A PDZ domain poses a double chemical problem: its groove offers the edge of a strand, with backbone groups available for hydrogen bonds, beside a helix bearing nonpolar side chains. Here a 79-residue minibinder faces such a site on a PDZ domain-containing protein from Euteleostomi. All structures and binding effects described here are computed predictions, not measurements.

Target sequence: MSCKTQGVLLLCHPVTWQPSKDGERLIGRILLNKRMKDGSVPRDSGALLGLKVVGGKMTESGRLCAFITKVRKGSLADTVGHLRPGDQVLEWNGRFLQGATFKEVYNIILESKPEPQVELVVSRPIG

Starting binder: QGPSDAFARRFVEDFLRSLGVPSERAPSIYRLVIEASEKFDIGFDVNEEGIAQFLLVFLERDPKYAALAERMKAKIRSQ

Structure prediction before any mutation:
């Protein structure tokens, strides 16, 4: 976590959105930090992100993809990440989810569970 | 819990019953799976393939559910 300087603790989770190269999607890079101001991780850290992700979903493109299906109101995913149901998850902690089966996505997310933060790369259509 | 949660529960319990799980045990299997889902930020599509893929992640690890896991695999292969 690199946002320990003054005045940014509550706002230190960088969230950036940029258009895709073809201009049809917004690509978001989102860092969700599970640590509290005192450096601790809440005892209920498993529910802290507030996401449900379904991996291994075959799309019309013929590729397996992962999508957010639920975002719990008030969670980190909601209040910091501004994530939405329907967002595609392209990367989870640097691991690519495109082409990954449901089980592979599950294992990627499981392996990240002990980490104090999660970095996501997501994609959503430009309306 | 909203209407979509109740629909998902009913769908999962019906799917389990279609695989031979007794009606009185289907709700407790559903609750176990939802508790695991909340801990791992993992959801499932509310259809037979999605439910099977999700449940198999847990059932493959538990010898007590080996027969159920095999029935699930057989069902999604037939689709």
């Amino acid at each position: 976590m690199s946002c320990k300087t003054q005045g940014v603790l509550l706002l230190c989770h960088p969230v950036t959105w940029q258009p895709s190269k073809d201009g049809e999607r917004l690509i978001g890079r989102i860092l969700l930090n599970k640590r509290m101001k005192d450096g601790s991780v809440p005892r209920d850290s498993g529910a802290l992100l507030g996401l449900k992700v379904v991996g291994g979903k075959m799309t019309e493109s013929g590729r397996l993809c992962a999508f957010i299906t639920k975002v719990r109101k008030g969670s980190l995913a909601d209040t910091v990440g501004h994530l939405r149901p329907g967002d595609q998850v392209l990367e989870w902690n640097g691991r690519f989810l495109q082409g990954a089966t449901f089980k592979e996505v599950y294992n990627i997310i499981l392996e990240s569970k002990p980490e104090p933060q999660v970095e996501l790369v997501v994609s959503r259509p430009i309306g | 819990q909203g209407p979509s949660d109740a629909f998902a529960r009913r769908f999962v319990e019906d799917f389990l019953r279609s695989l031979g799980v007794p009606s009185e045990r289907a709700p407790s299997i559903y609750r176990l799976v939802i508790e695991a889902s909340e801990k791992f930020d993992i959801g499932f599509d509310v259809n037979e393939e999605g439910i099977a893929q999700f449940l198999l992640v847990f059932l493959e690890r538990d010898p007590k559910y080996a027969a159920l896991a095999e029935r699930m695999k057989a069902k999604i292969r037939s689709q």

The first swap is I42V, in a binder loop where Ile42 rests against target Phe102, Tyr106 and Ile109. Compared with the starting design, the mutant is predicted to bind better, and the swap is kept. Valine touches the same residues, while binder Phe40 gains target Ile109 and binder Asp41 loses its packing on target Leu51. The shorter side chain may let the loop settle more comfortably.

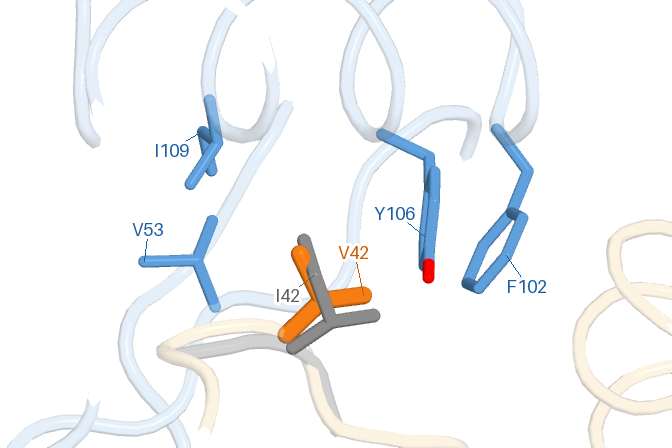
I42V beside target Phe102, Tyr106 and Ile109, with the old side chain gray, the new one orange and target residues blue. Only one of the repeated predictions is pictured each time, with dashes for its possible hydrogen bonds; a bond that most other predictions lack is treated as absent in the text.

F40L changes a loop residue that touches target Tyr106, Ile109, Leu110 and Lys113. The predicted grip tightens greatly, and this swap is carried forward too. Leucine gives up Lys113 but keeps the other contacts and a backbone hydrogen bond to target Lys52. Binder Ser37 now hydrogen-bonds to that lysine, the backbone of binder Lys39 bonds to target Lys113, and binder Asp41 meets target Leu48. Removing the ring probably helps these neighbors approach.

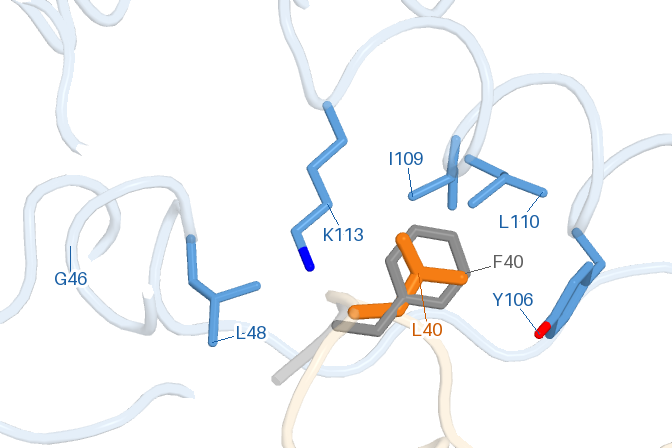
F40L among target Tyr106, Ile109, Leu110 and Lys113.

V57A lies in the binder's third helix, where valine contacts target Phe102, Lys103 and Tyr106. Our model estimates a large boost in binding, so alanine joins the best design so far. It touches only Tyr106, but binder Phe44, Glu60 and Arg61 gain packing against target Phe102, Lys103 and Leu110, respectively. Although binder Ser37 and Phe58 lose contacts, a small, helix-favoring residue seems to seat the surrounding surface better.

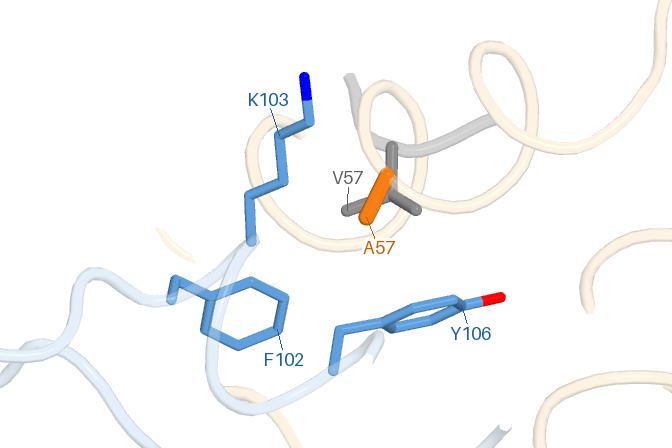
V57A facing target Phe102, Lys103 and Tyr106.

A57F puts a ring in place of that alanine, against target Tyr106. If it goes ahead, the best design so far is expected to remain much the better binder. Phenylalanine adds target Lys103, and some contacts form elsewhere, but the packing just gained by binder Phe44, Glu60 and Arg61 disappears. The ring may act as a wedge.

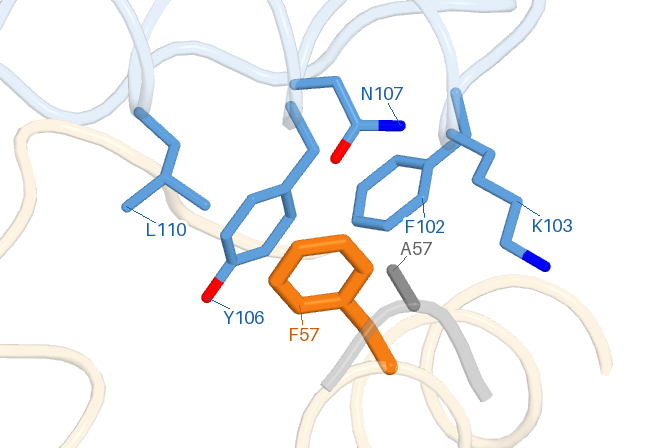
A57F near target Phe102, Lys103 and Tyr106.

A57G removes the methyl group that meets target Tyr106. Introduced into this binder, it is a major predicted setback. No reliable bound arrangement emerges, perhaps because glycine both removes packing and makes the helix more flexible.

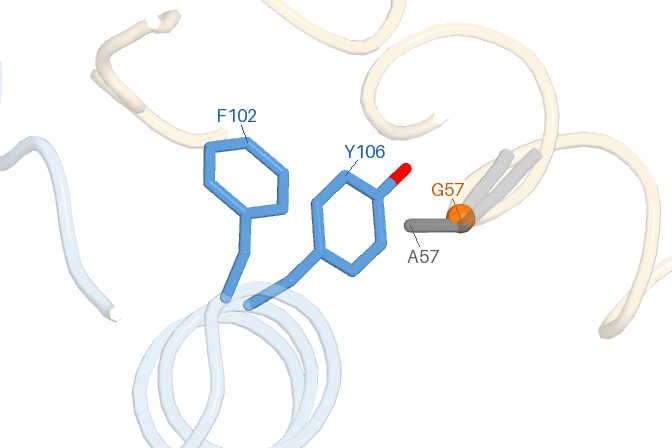
A57G overlaid on the earlier design's pose, with target Phe102 and Tyr106.

V42E replaces the loop valine, which now lies against target Tyr106 and Ile109. Set against the best design so far, its modelled binding is far worse. The mutant cannot be placed with confidence, and the cost of burying a carboxylate among nonpolar groups is a likely cause.

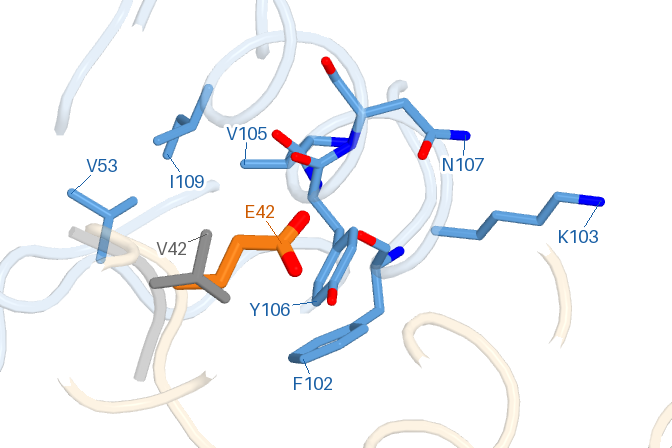
V42E overlaid on the earlier design's pose, near target Val53, Phe102, Tyr106 and Ile109.

R61N alters a third-helix arginine that leans on target Leu110 and forms a salt bridge with target Glu111. The computed grip neither tightens nor loosens appreciably, and arginine stays. Asparagine retains Leu110 and hydrogen-bonds to target Asn107, which may compensate for the lost bridge.

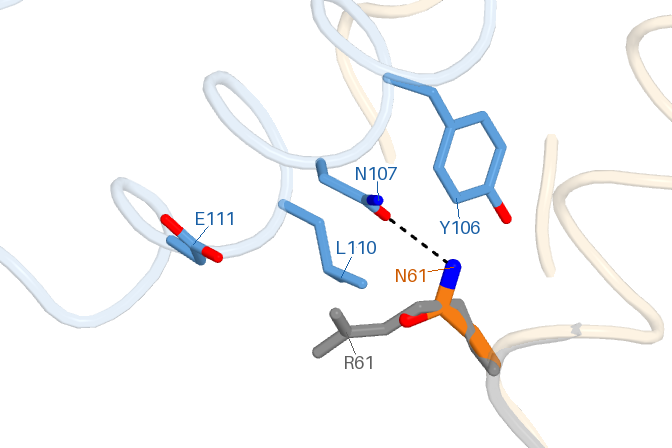
R61N beside target Asn107, Leu110 and Glu111.

Q53E turns an amide into an acid where the third helix meets target Phe102. Our model estimates that binding is sharply diminished. The binder adopts a different pose, in which Glu53 has no consistent partner on the target. The two side chains are similar in shape, so charge beside the aromatic ring is the probable difficulty.

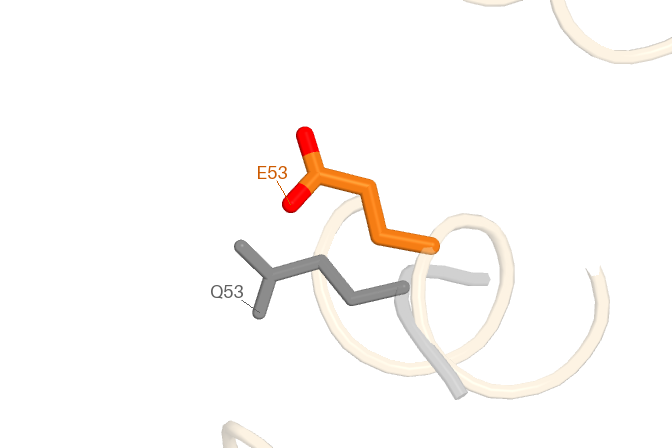
Q53E with the old binder overlaid on the new pose, and no target residue near enough to draw.

L40E changes the leucine lying across target Tyr106, Ile109 and Leu110. If this swap is made, the best design so far is predicted to be the better binder by far. The model finds no dependable pose, presumably because this greasy patch cannot repay glutamate for the water it must shed.

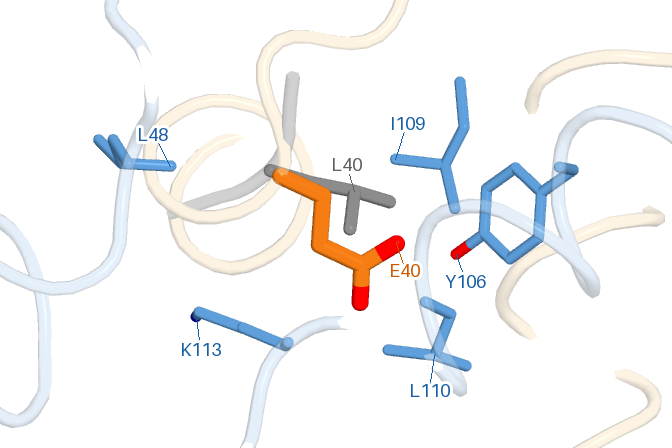
L40E overlaid on the earlier design's pose, among target Tyr106, Ile109 and Leu110.

R61M returns to the arginine that contacts target Leu110 and Glu111. In this binder, it is a setback for predicted binding. Methionine preserves the Leu110 contact but makes no polar one. Taken with the asparagine mutant, this suggests that the position benefits from a polar partner as well as packing.

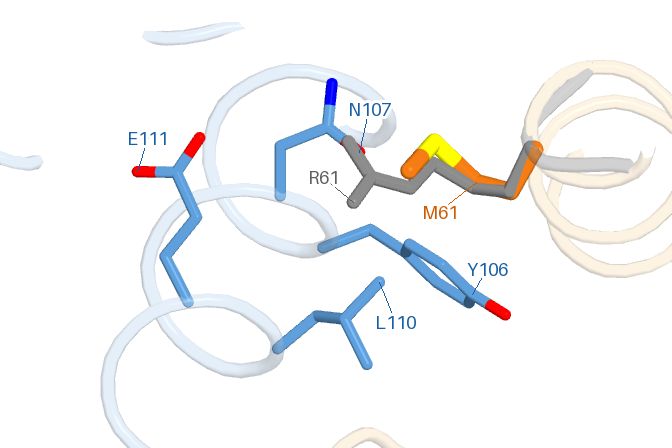
R61M beside target Asn107, Leu110 and Glu111.

G43L adds a side chain to the loop glycine whose backbone hydrogen-bonds to that of target Val53. Weighed against the best design so far, its computed binding is much worse. The bond survives and leucine reaches target Lys52 and Lys70, but binder Phe44 leaves target Phe102. Glycine may permit a loop shape that leucine strains.

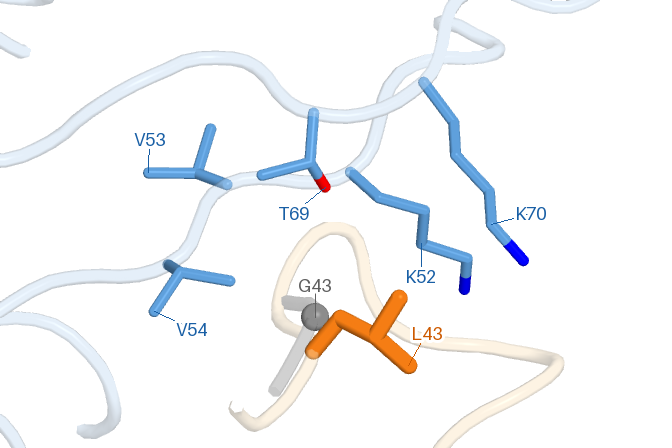
G43L near target Lys52, Val53 and Lys70.

V42M lengthens the side chain facing target Tyr106 and Ile109. The mutant's predicted grip loosens. Methionine keeps both contacts and adds target Phe102 and Val105, so the contacts alone do not explain the result. Since valine also outdoes isoleucine, a compact residue may simply fit best.

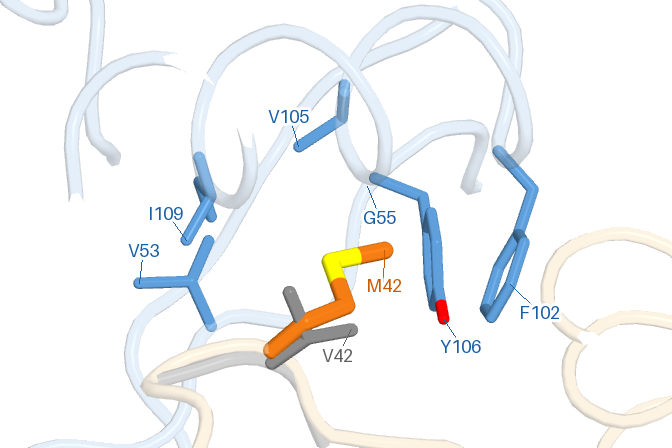
V42M among target Phe102, Val105, Tyr106 and Ile109.

K39R sits in the binder's second helix, where the lysine's backbone hydrogen-bonds to target Lys113. Our model estimates essentially no change in binding, and lysine is retained. Arginine makes the same bond, as is reasonable for an interaction that uses only the binder's main chain.

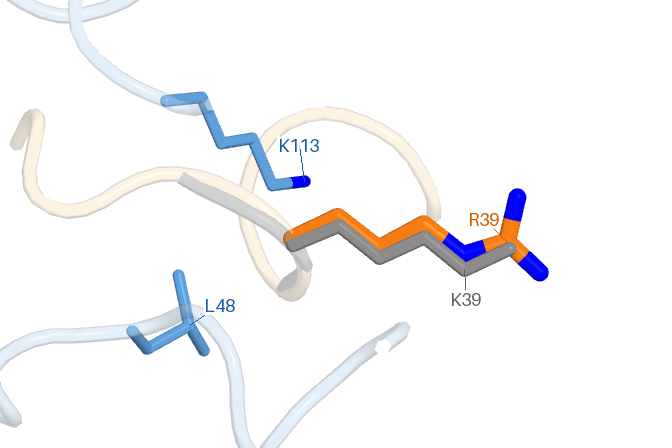
K39R near target Leu48 and Lys113.

A57I places a branched side chain where alanine meets target Tyr106. If it goes ahead, the best design so far is expected to stay the better binder. Isoleucine adds target Phe102 and Lys103, and binder Phe58 regains Tyr106, but binder Leu40, Phe44 and Glu60 each lose some packing. Again, bulk here appears to come at the neighbors' expense.

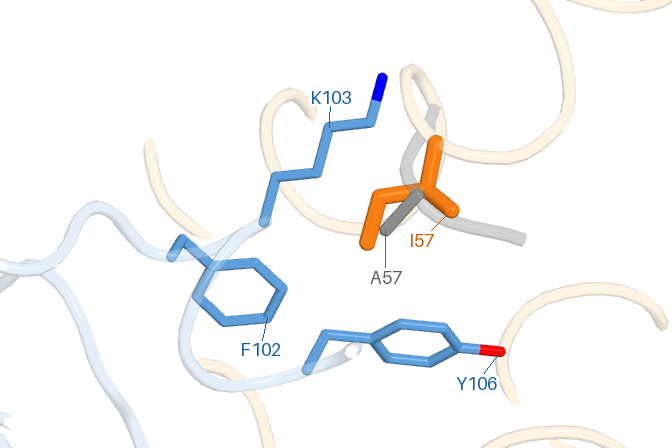
A57I facing target Phe102, Lys103 and Tyr106.

F54I replaces a third-helix ring that contacts target Phe102 and Tyr106. Introduced here, it is a severe setback for modelled binding. No trustworthy complex is obtained. A shorter, branched side chain probably cannot span the two aromatic residues as phenylalanine does.

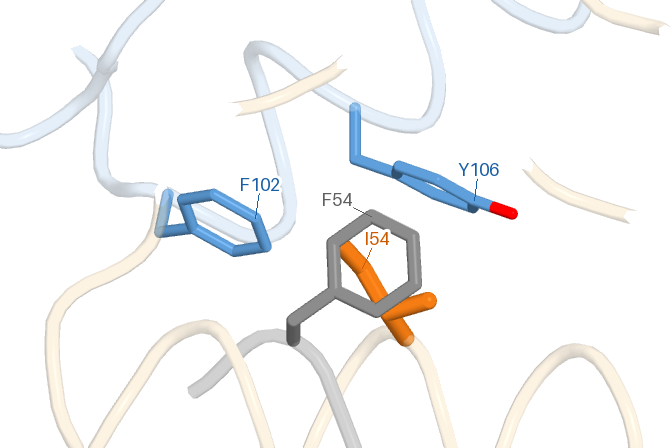
F54I overlaid on the earlier design's pose, with target Phe102 and Tyr106.

Q53L makes the residue against target Phe102 nonpolar. Compared with the best design so far, the mutant is predicted to bind worse. Leucine still touches Phe102, but binder Arg61 loses its salt bridge to target Glu111, possibly through a small shift of the helix.

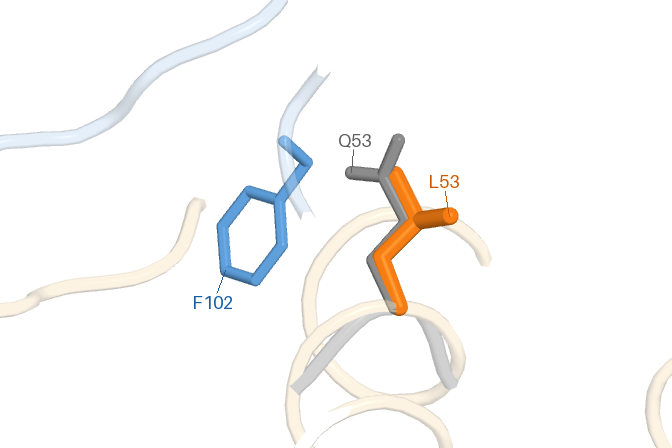
Q53L beside target Phe102.

F58Y adds a hydroxyl to a third-helix ring that only grazes target Tyr106. The predicted grip loosens greatly. Tyrosine's own contact is just as marginal, but the loop changes: binder Val42 gains target Phe102, binder Leu40 loses target Ile109, and binder Asp41 loses target Leu48 and its hydrogen bond to the backbone of target Leu49. The hydroxyl may disturb packing within the binder that supports the loop.

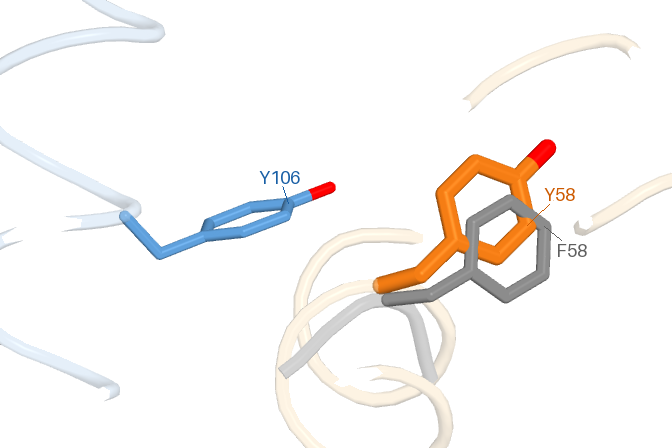
F58Y near target Tyr106.

The best design overall carries I42V, F40L and V57A, and is predicted to bind far better than the start, with a confidently modelled interface.

Final binder: QGPSDAFARRFVEDFLRSLGVPSERAPSIYRLVIEASEKLDVGFDVNEEGIAQFLLAFLERDPKYAALAERMKAKIRSQ

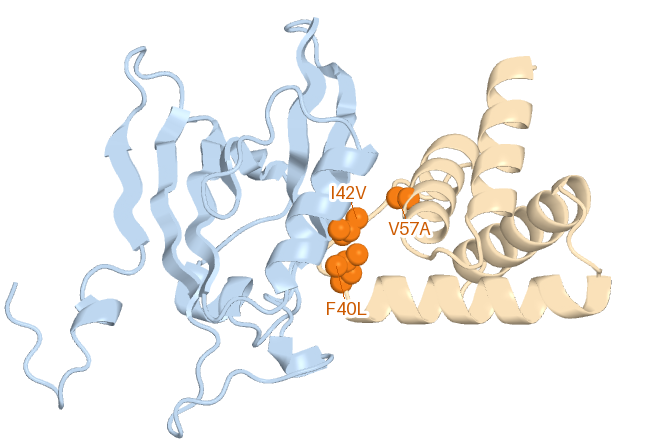
The whole final complex, with the target pale blue, the binder pale orange and the side chains changed from the start as orange spheres.

The predictions favor a binder whose loop serves both sides of the groove. Binder Asp41 and Gly43 pair with the backbone of target Val53, while modest aliphatic side chains, binder Leu40 and Val42, cover the target helix around Tyr106 and Ile109. On the binder's third helix, they favor a neutral amide at 53, phenylalanine at 54 and 58, alanine at 57, and a residue at 61 that both packs and makes a polar contact. Salt bridges from binder Asp45 and Glu60 to target Lys57 and Lys103 complete the interface, though no swap tests them.

The same predictions argue against acids at binder positions 40, 42 and 53, larger nonpolar groups at 40 and 42, leucine at 43 or 53, methionine at 61, a hydroxyl at 58, and either glycine or bulk at 57. Above all, they favor side chains that leave room for their neighbors to fit, even when a larger one would touch more of the target.